Engineer: The site has a tryptophan sitting among leucines and isoleucines. What protein is this?

Analyst: An antitoxin Xre-like helix-turn-helix domain-containing protein from Alphaproteobacteria, possibly just one domain of it. Nothing here is measured: every structure and effect on binding is a computed prediction.

Engineer: The target sequence is: MQFATIHPITARPDLPVITDEEAAVLARTTVNLFRAWGLADSEARVLLGGMAQRTWARWKAGDIGRIDRDLRARMAILMGIQKALR

The starting design, a 94-residue helical minibinder, is: DYKLVEKKLKVFKKLKKRIRKDIKKKPTLRSYLIGYGIYKFMEFQLEIIAKELKKKAKKNPEARRLYREVKRMKKTIKRGIKRVEKKIEKLEKQ

Backbone model:
Amino acid sequence: MQFATIHPITARPDLPVITDEEAAVLARTTVNLFRAWGLADSEARVLLGGMAQRTWARWKAGDIGRIDRDLRARMAILMGIQKALR
Amino acid sequence: DYKLVEKKLKVFKKLKKRIRKDIKKKPTLRSYLIGYGIYKFMEFQLEIIAKELKKKAKKNPEARRLYREVKRMKKTIKRGIKRVEKKIEKLEKQ
Repeated sequence: MQFATIHPITARPDLPVITDEEAAVLARTTVNLFRAWGLADSEARVLLGGMAQRTWARWKAGDIGRIDRDLRARMAILMGIQKALR
Repeated sequence: DYKLVEKKLKVFKKLKKRIRKDIKKKPTLRSYLIGYGIYKFMEFQLEIIAKELKKKAKKNPEARRLYREVKRMKKTIKRGIKRVEKKIEKLEKQ
């Protein structure tokens, strides 16, 4: 049951818009999970689409800038995982 | 850049091996969920890479070779996702 809720969020076509505030939360969640998972910086950057080292360093420091739509969608998967791990 | 693709594939192979090792050591809901998340991120990246390489594969033998490698890795990752999904469903029952 819980696992099914972490699959793609596809409930409604008009729903996928993620605000900048929500995207920042997703980014901080991603940082926390990747660090808890023990990923090296280079591995985290590759999983995030080749993110620049400077950008990744800023994310780790809590400095979250704009996040494109494709990256937001990928990070949304992590919200279901975080829920399941609590 | 084809060298960048090869570097990404090496990272993905390493992470796939680590996911399998972690699950074998601790077959818990936590390790399966972590594996699922990392597999899904790799799947997203492999889909993008495959699309880019497919555009160039007609004219470039190196792009064609890498396209085949990416497709093989994507197939392996999709199988891993299915296995992890089944295990998660089992563990959520009890």

How do they meet?

Analyst: The binder's second helix lays I34, I38, F41 and F44 across a largely hydrophobic target surface that includes the tryptophan, W37, along with L47, I77 and L78. Its first helix runs past target L39, E43 and V46, and its third reaches target F3.

Engineer: Would L4Q be expected to raise or lower binding, relative to that design?

Analyst: Raise it, most likely, making this our incumbent, the best design so far. Neither side chain at this first-helix position keeps hold of the target, so contacts don't explain the gain. Glutamine may simply suit solvent better.

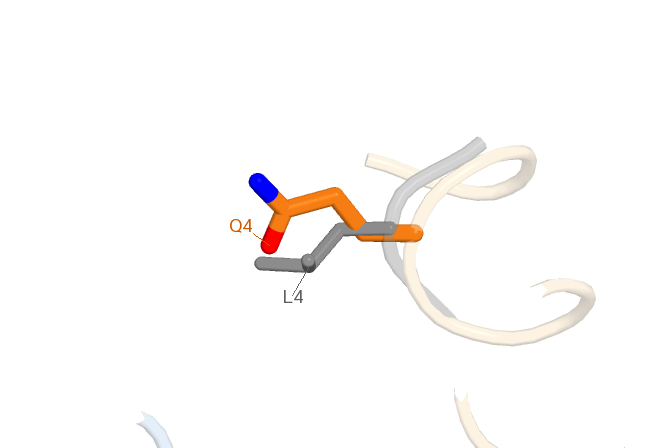
L4Q, with no target residue close enough to draw; close-ups show the old side chain gray, the new one orange and target residues blue. Only one of the repeated predictions is pictured each time, with dashes for its possible hydrogen bonds; the text goes by what most predictions agree on, which may be fewer bonds.

Engineer: I need something at least as good as the incumbent. Does F44M clear that bar?

Analyst: No, it is predicted to fall far short. Binder F44 rests against target R74 and I77, while the methionine design has no reliable placement. A flat, rigid ring may cover that surface better than a flexible chain.

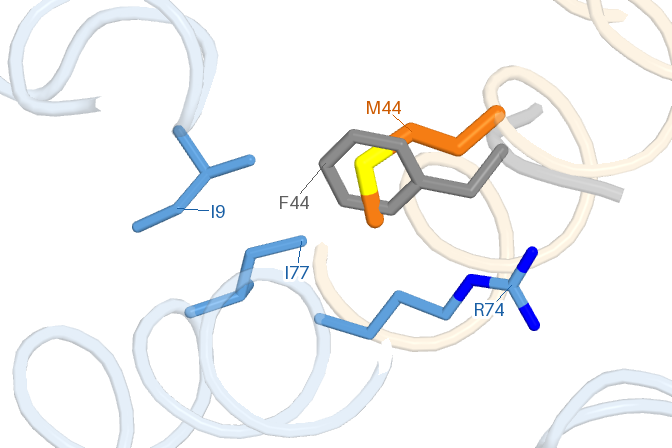
F44M beside target I9, R74 and I77.

Engineer: How would you characterise the impact of E92N on the bound state?

Analyst: The modelled bound state is strongly destabilised, and its arrangement becomes uncertain. Binder E92, in the third helix, meets target F3 in the starting design but has no lasting partner in the incumbent, so contacts leave this unexplained.

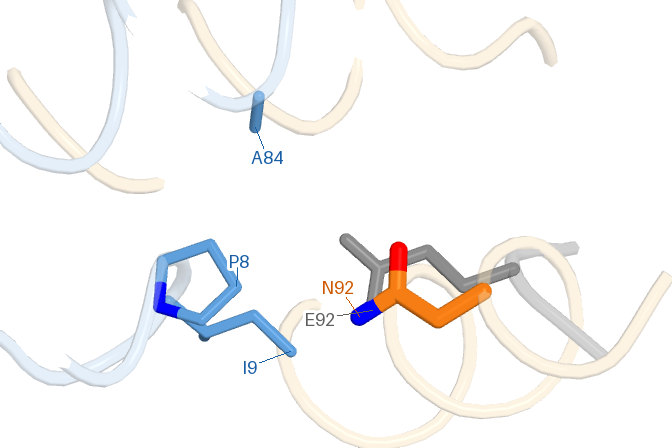
E92N, overlaid on the earlier pose, near target P8, I9 and A84.

Engineer: Say whether K8E/F44M raises predicted binding.

Analyst: It doesn't; predicted binding drops sharply. Binder K8 lies against target V46, and F44 against target R74 and I77, but the new design finds no convincing fit. F44M is damaging alone, so the charge reversal can't be judged.

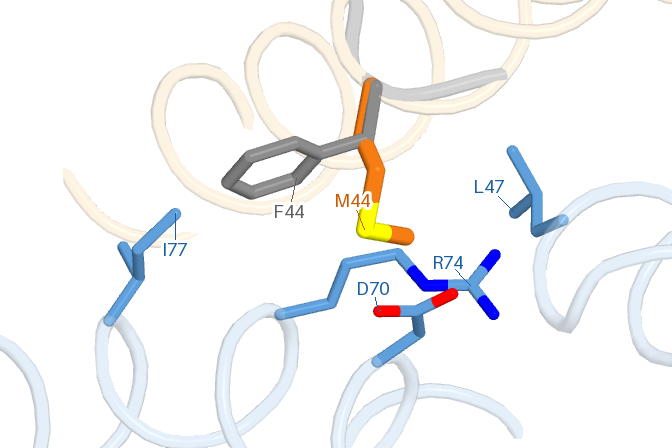
F44M, overlaid on the earlier pose, with target L47, D70, R74 and I77.

Engineer: Is V11K expected to push binding up or down?

Analyst: Down, most likely, and a long way. Binder V11 sits against target E43 and V46. Lysine could in principle pair with that glutamate, yet no dependable complex emerges. Perhaps the space is too tight for a long, charged chain.

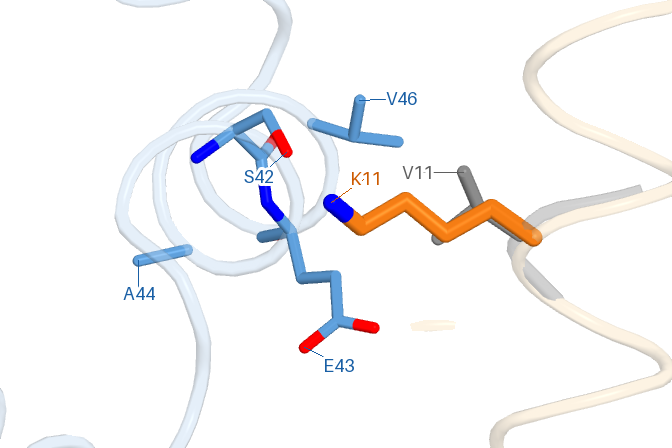
V11K, overlaid on the earlier pose, near target E43 and V46.

Engineer: Does V11G/E47G measure up to the incumbent?

Analyst: Yes, and it is predicted to surpass it by far, becoming the new incumbent with L4Q retained. Binder G11 only grazes target V46, and binder position 47 has no regular partner before or after.

The binder also shifts. Its K8 moves from target V46 to G49, its R18 replaces K14 in the salt bridge to target E43, and its R30 hydrogen-bonds to the backbone of target A36, while its L15 leaves target W37. Removing the valine may let the first helix settle differently, but neither substitution is isolated.

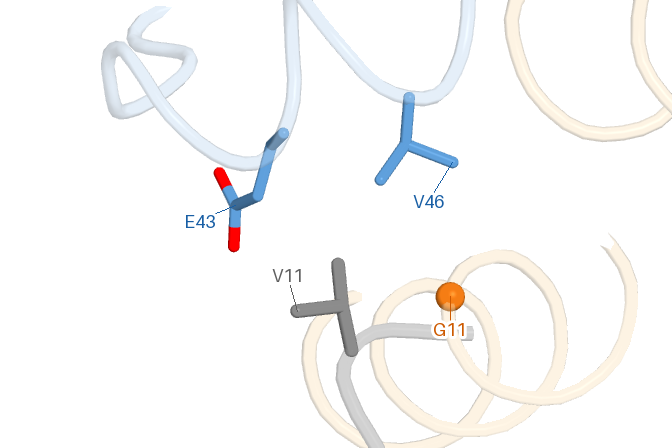
V11G beside target E43 and V46.

Engineer: What does F44M/I48M do to the bound state?

Analyst: It greatly destabilises it in the prediction. Binder F44 now rests on target I77, and M44 reaches target I6 and I81 as well. Binder position 48 trades a light touch on target R74 for one on I77. Further contacts appear, including binder R18 to the backbone of target G38, so a wider footprint needn't mean a better design.

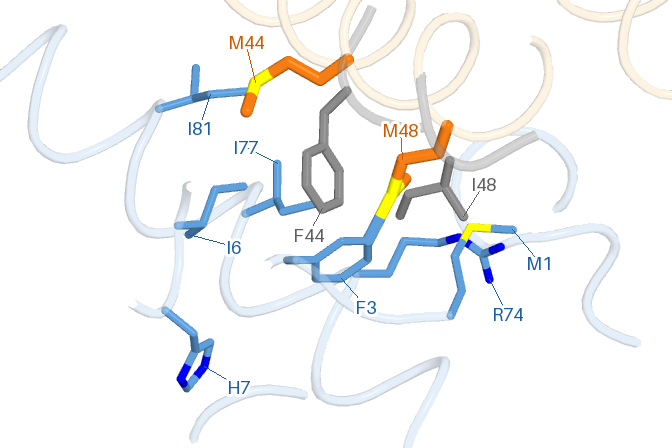
F44M/I48M with target I6, R74, I77 and I81.

Engineer: Does G11L/K51A raise modelled binding?

Analyst: It doesn't; it is expected to lower it greatly. Binder position 51 stays clear of the target, but L11 presses on target E43 and V46, as valine did. The binder shifts, its K8 returning to target V46 and its K14 to target E43, and its R30 loses the backbone bond. This suggests bulk at 11 favors the earlier arrangement, though K51A may contribute.

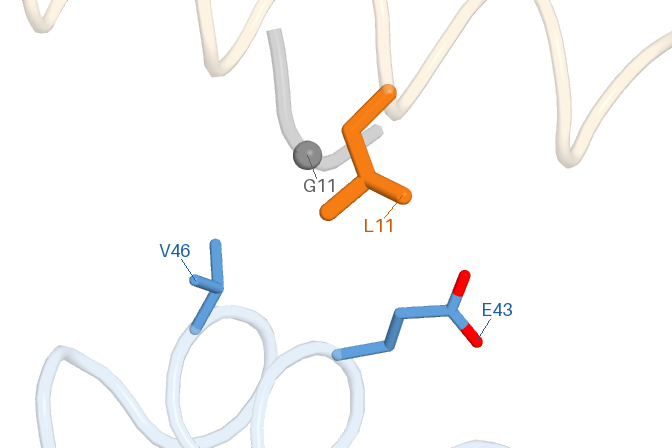
G11L beside target E43 and V46.

Engineer: Which way would L15P move predicted binding?

Analyst: Steeply down, most likely. Binder L15 nestles against target E43 and L47, and with proline the docking is unresolved. Proline lacks leucine's reach and a backbone hydrogen-bond donor, so it probably disturbs the first helix too.

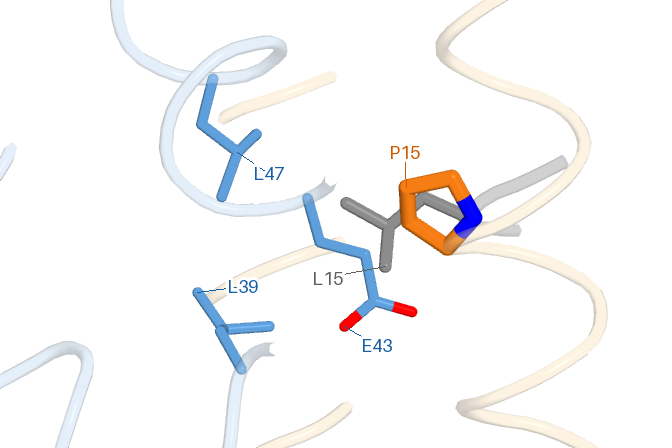
L15P, overlaid on the earlier pose, near target L39, E43 and L47.

Engineer: Is R18Y/K40E at least as good as the incumbent?

Analyst: No, it is computed to be far weaker, with no trustworthy binding mode. Binder R18 pairs with target E43, and binder K40 leans on target I81. Tyrosine can't form the salt bridge, and glutamate offers less hydrocarbon than lysine; either could be responsible.

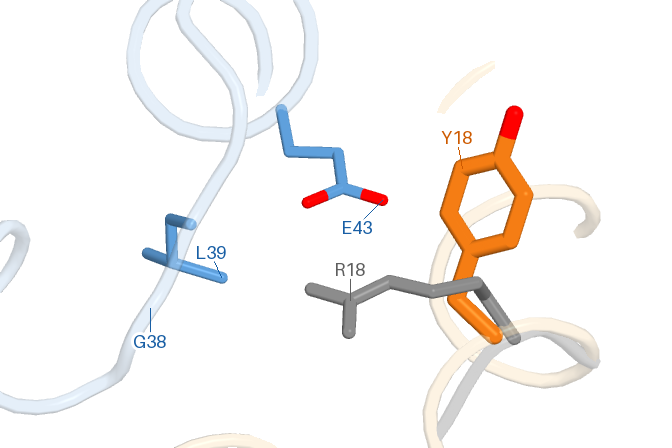
R18Y, overlaid on the earlier pose, near target G38, L39 and E43.

Engineer: How does F44M alone affect the bound state of this incumbent?

Analyst: The predicted bound state is heavily destabilised. Where phenylalanine holds target I77, methionine keeps no stable contact. The binder shifts, and its K8 leaves target G49. The ring seems to matter in both backgrounds.

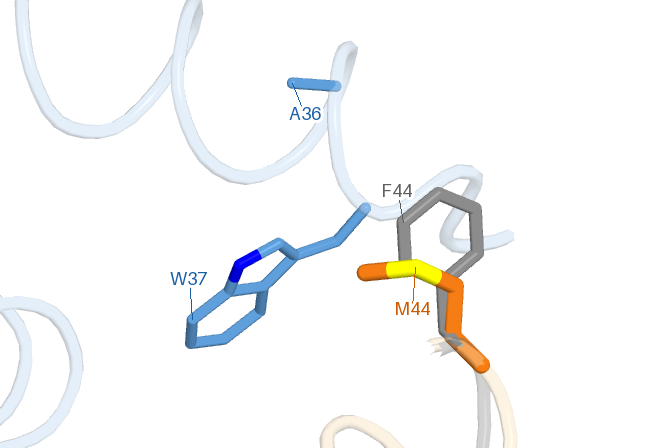
F44M, with the old binder overlaid on the new pose and target A36 and W37 drawn.

Engineer: Tell me whether E52D raises computed binding.

Analyst: It doesn't; predicted binding is essentially flat, so the incumbent stays. Neither acid engages the target from this second-helix position, and the charge is preserved. Binder F12 and R18 gain packing on target L47 and E43 respectively, without evident benefit.

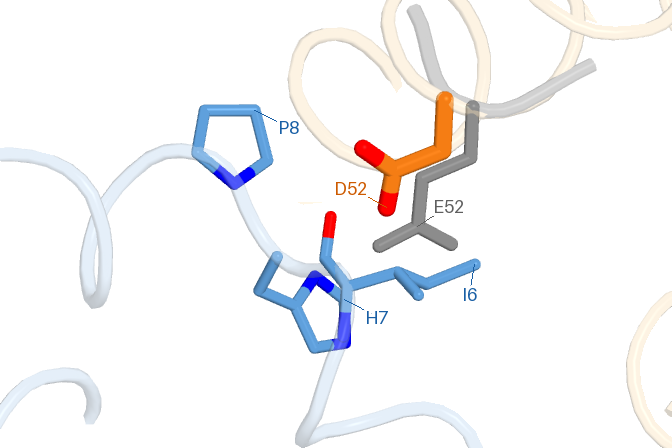
E52D with target I6, H7 and P8.

Engineer: Would you expect F41M to strengthen or weaken binding?

Analyst: Weaken it severely, most likely. Binder F41 sits among target L47, R74, L78 and I81, at the heart of the interface. Methionine yields no credible placement, presumably because it fills that hollow less completely than a ring.

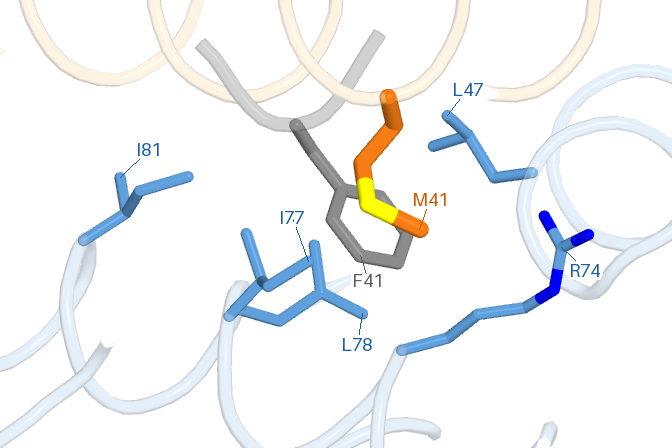
F41M among target L47, R74, I77, L78 and I81.

Engineer: Does Q45M/E85R reach the incumbent's level?

Analyst: No, it is predicted to miss by a wide margin, with the docking in doubt. Binder Q45 hydrogen-bonds to target R74 and the backbone of target L47, which methionine can't reproduce. That is the likelier cause, as binder E85 has no fixed target partner, but the substitutions aren't separated.

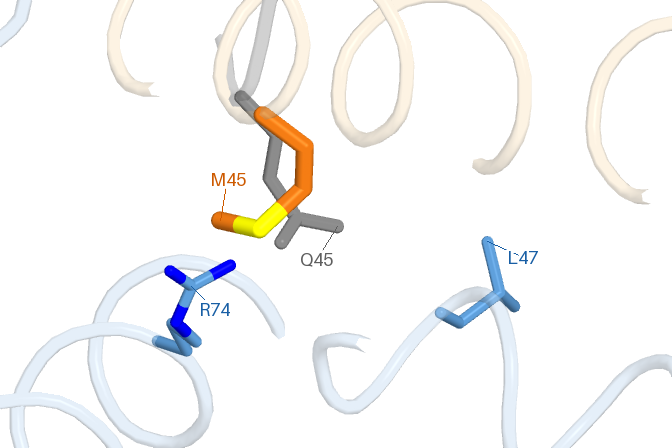
Q45M beside target L47 and R74.

Engineer: How would you describe the bound state after G37R?

Analyst: Strongly destabilised in the prediction, with no well-defined fit. Binder G37 just brushes target W37, I81 and L85. Glycine probably lets the second helix lie close, whereas arginine would force bulk and charge into a hydrophobic gap.

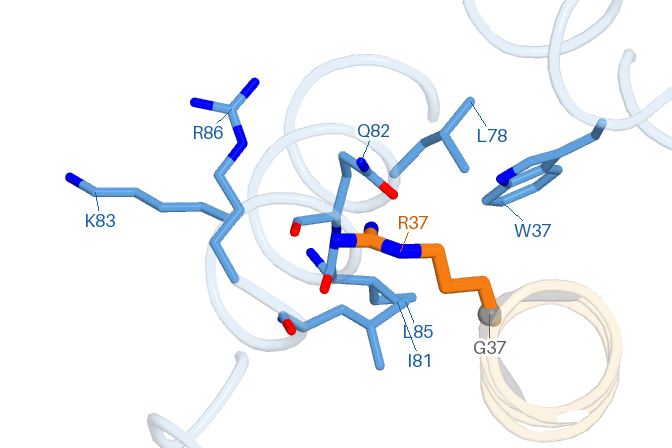
G37R, overlaid on the earlier pose, near target W37, L78, I81 and L85.

Engineer: Does R18L improve predicted binding?

Analyst: It doesn't; expected binding plunges, and the placement is unreliable. Leucine can't replace the salt bridge from binder R18 to target E43. This single substitution agrees with the tyrosine design in suggesting that positive charge matters here.

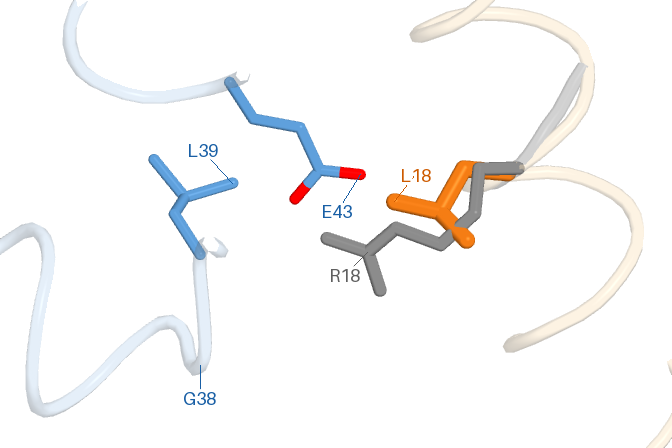
R18L, overlaid on the earlier pose, near target G38, L39 and E43.

Engineer: Is L33E/F44L predicted to raise or lower binding?

Analyst: It is expected to lower it drastically, leaving no settled complex. Binder L33 skims target L85, and binder F44 covers target I77. Putting charge by a hydrophobic surface and removing the ring could each hurt, and their shares are unknown.

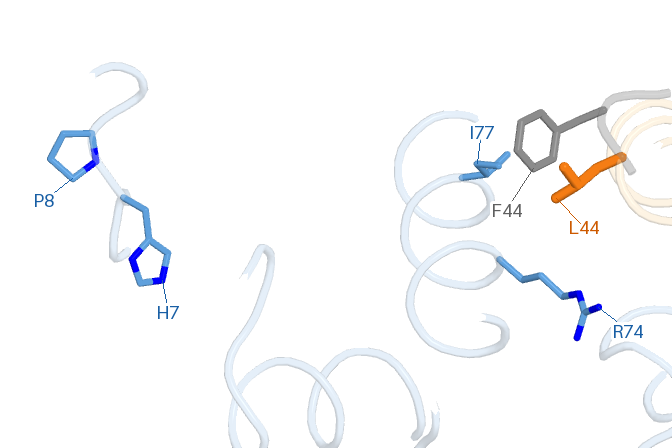
F44L with target H7, P8, R74 and I77.

Engineer: Does I48M alone hold the incumbent's standard?

Analyst: Yes, it is predicted to roughly match it, without replacing it. Binder I48 hardly reaches target R74, while methionine lies more fully against it, for no clear gain. That tolerance points to F44M as the main problem in F44M/I48M.

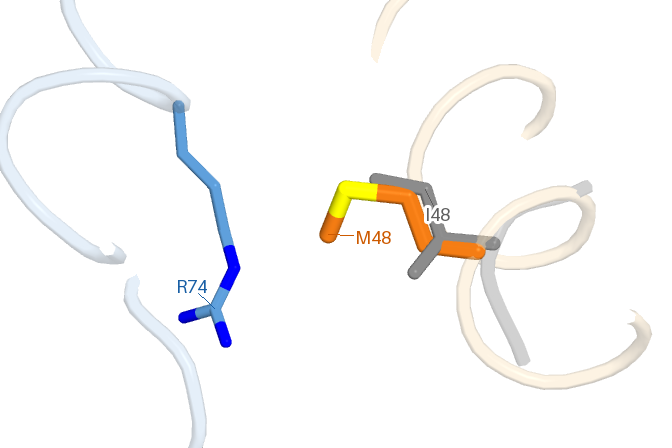
I48M beside target R74.

Engineer: What is the impact of F41Y on the bound state?

Analyst: The modelled bound state is badly destabilised, and its geometry can't be trusted. Tyrosine adds only a hydroxyl to the ring lodged among target L47, R74, L78 and I81. Together with the methionine result, this suggests a snug pocket fitted to phenylalanine's shape and nonpolar character.

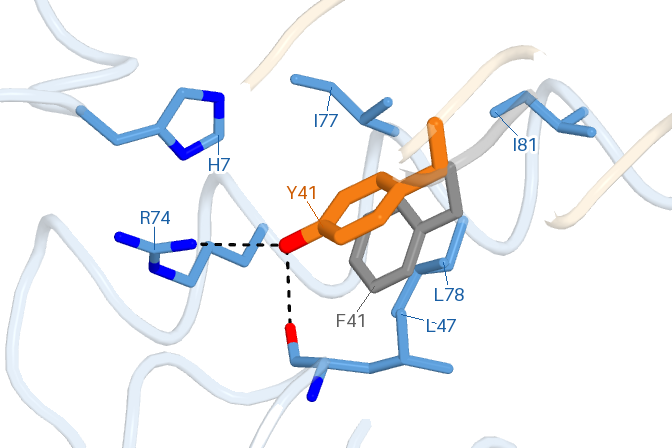
F41Y among target L47, R74, I77, L78 and I81.

Engineer: Which design comes out best overall?

Analyst: L4Q/V11G/E47G, predicted to bind far better than the start, with a confidently modelled interface. Its sequence is: DYKQVEKKLKGFKKLKKRIRKDIKKKPTLRSYLIGYGIYKFMEFQLGIIAKELKKKAKKNPEARRLYREVKRMKKTIKRGIKRVEKKIEKLEKQ

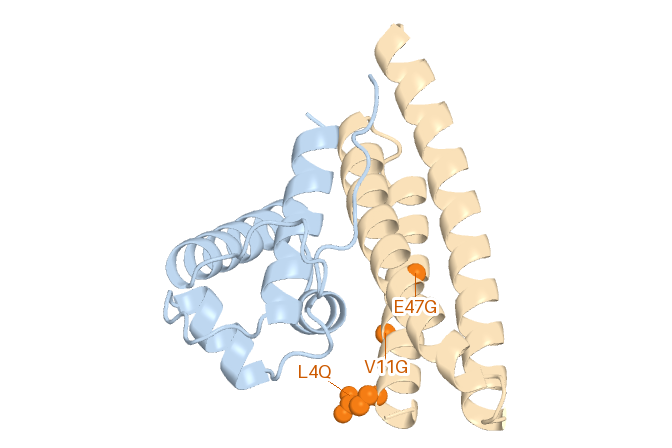
The final complex, with the target pale blue, the binder pale orange and side chains that differ from the start as orange spheres.

Engineer: So what does this target want from a binder?

Analyst: The predictions favor a hydrophobic second helix, with phenylalanine at 41 among target L47, R74, L78 and I81, and another at 44 on target I77. Binder I34 and I38 cover target W37, though neither is varied here. On the first helix, they favor leucine at 15 against target E43 and L47, and arginine at 18 to pair with target E43. Binder Q45 and R30 add hydrogen bonds to the target backbone, with their individual worth untested.

They also favor leaving room, with glycine at binder 37 and probably at 11, although the gain there comes together with E47G. Glutamine is preferred to leucine at binder 4, and positions 48 and 52 tolerate conservative changes. The predictions argue against replacing either phenylalanine, removing the charge at 18, putting proline at 15 or crowding 11 and 37. Even a residue with no lasting contact, such as binder E92, may not be free to change.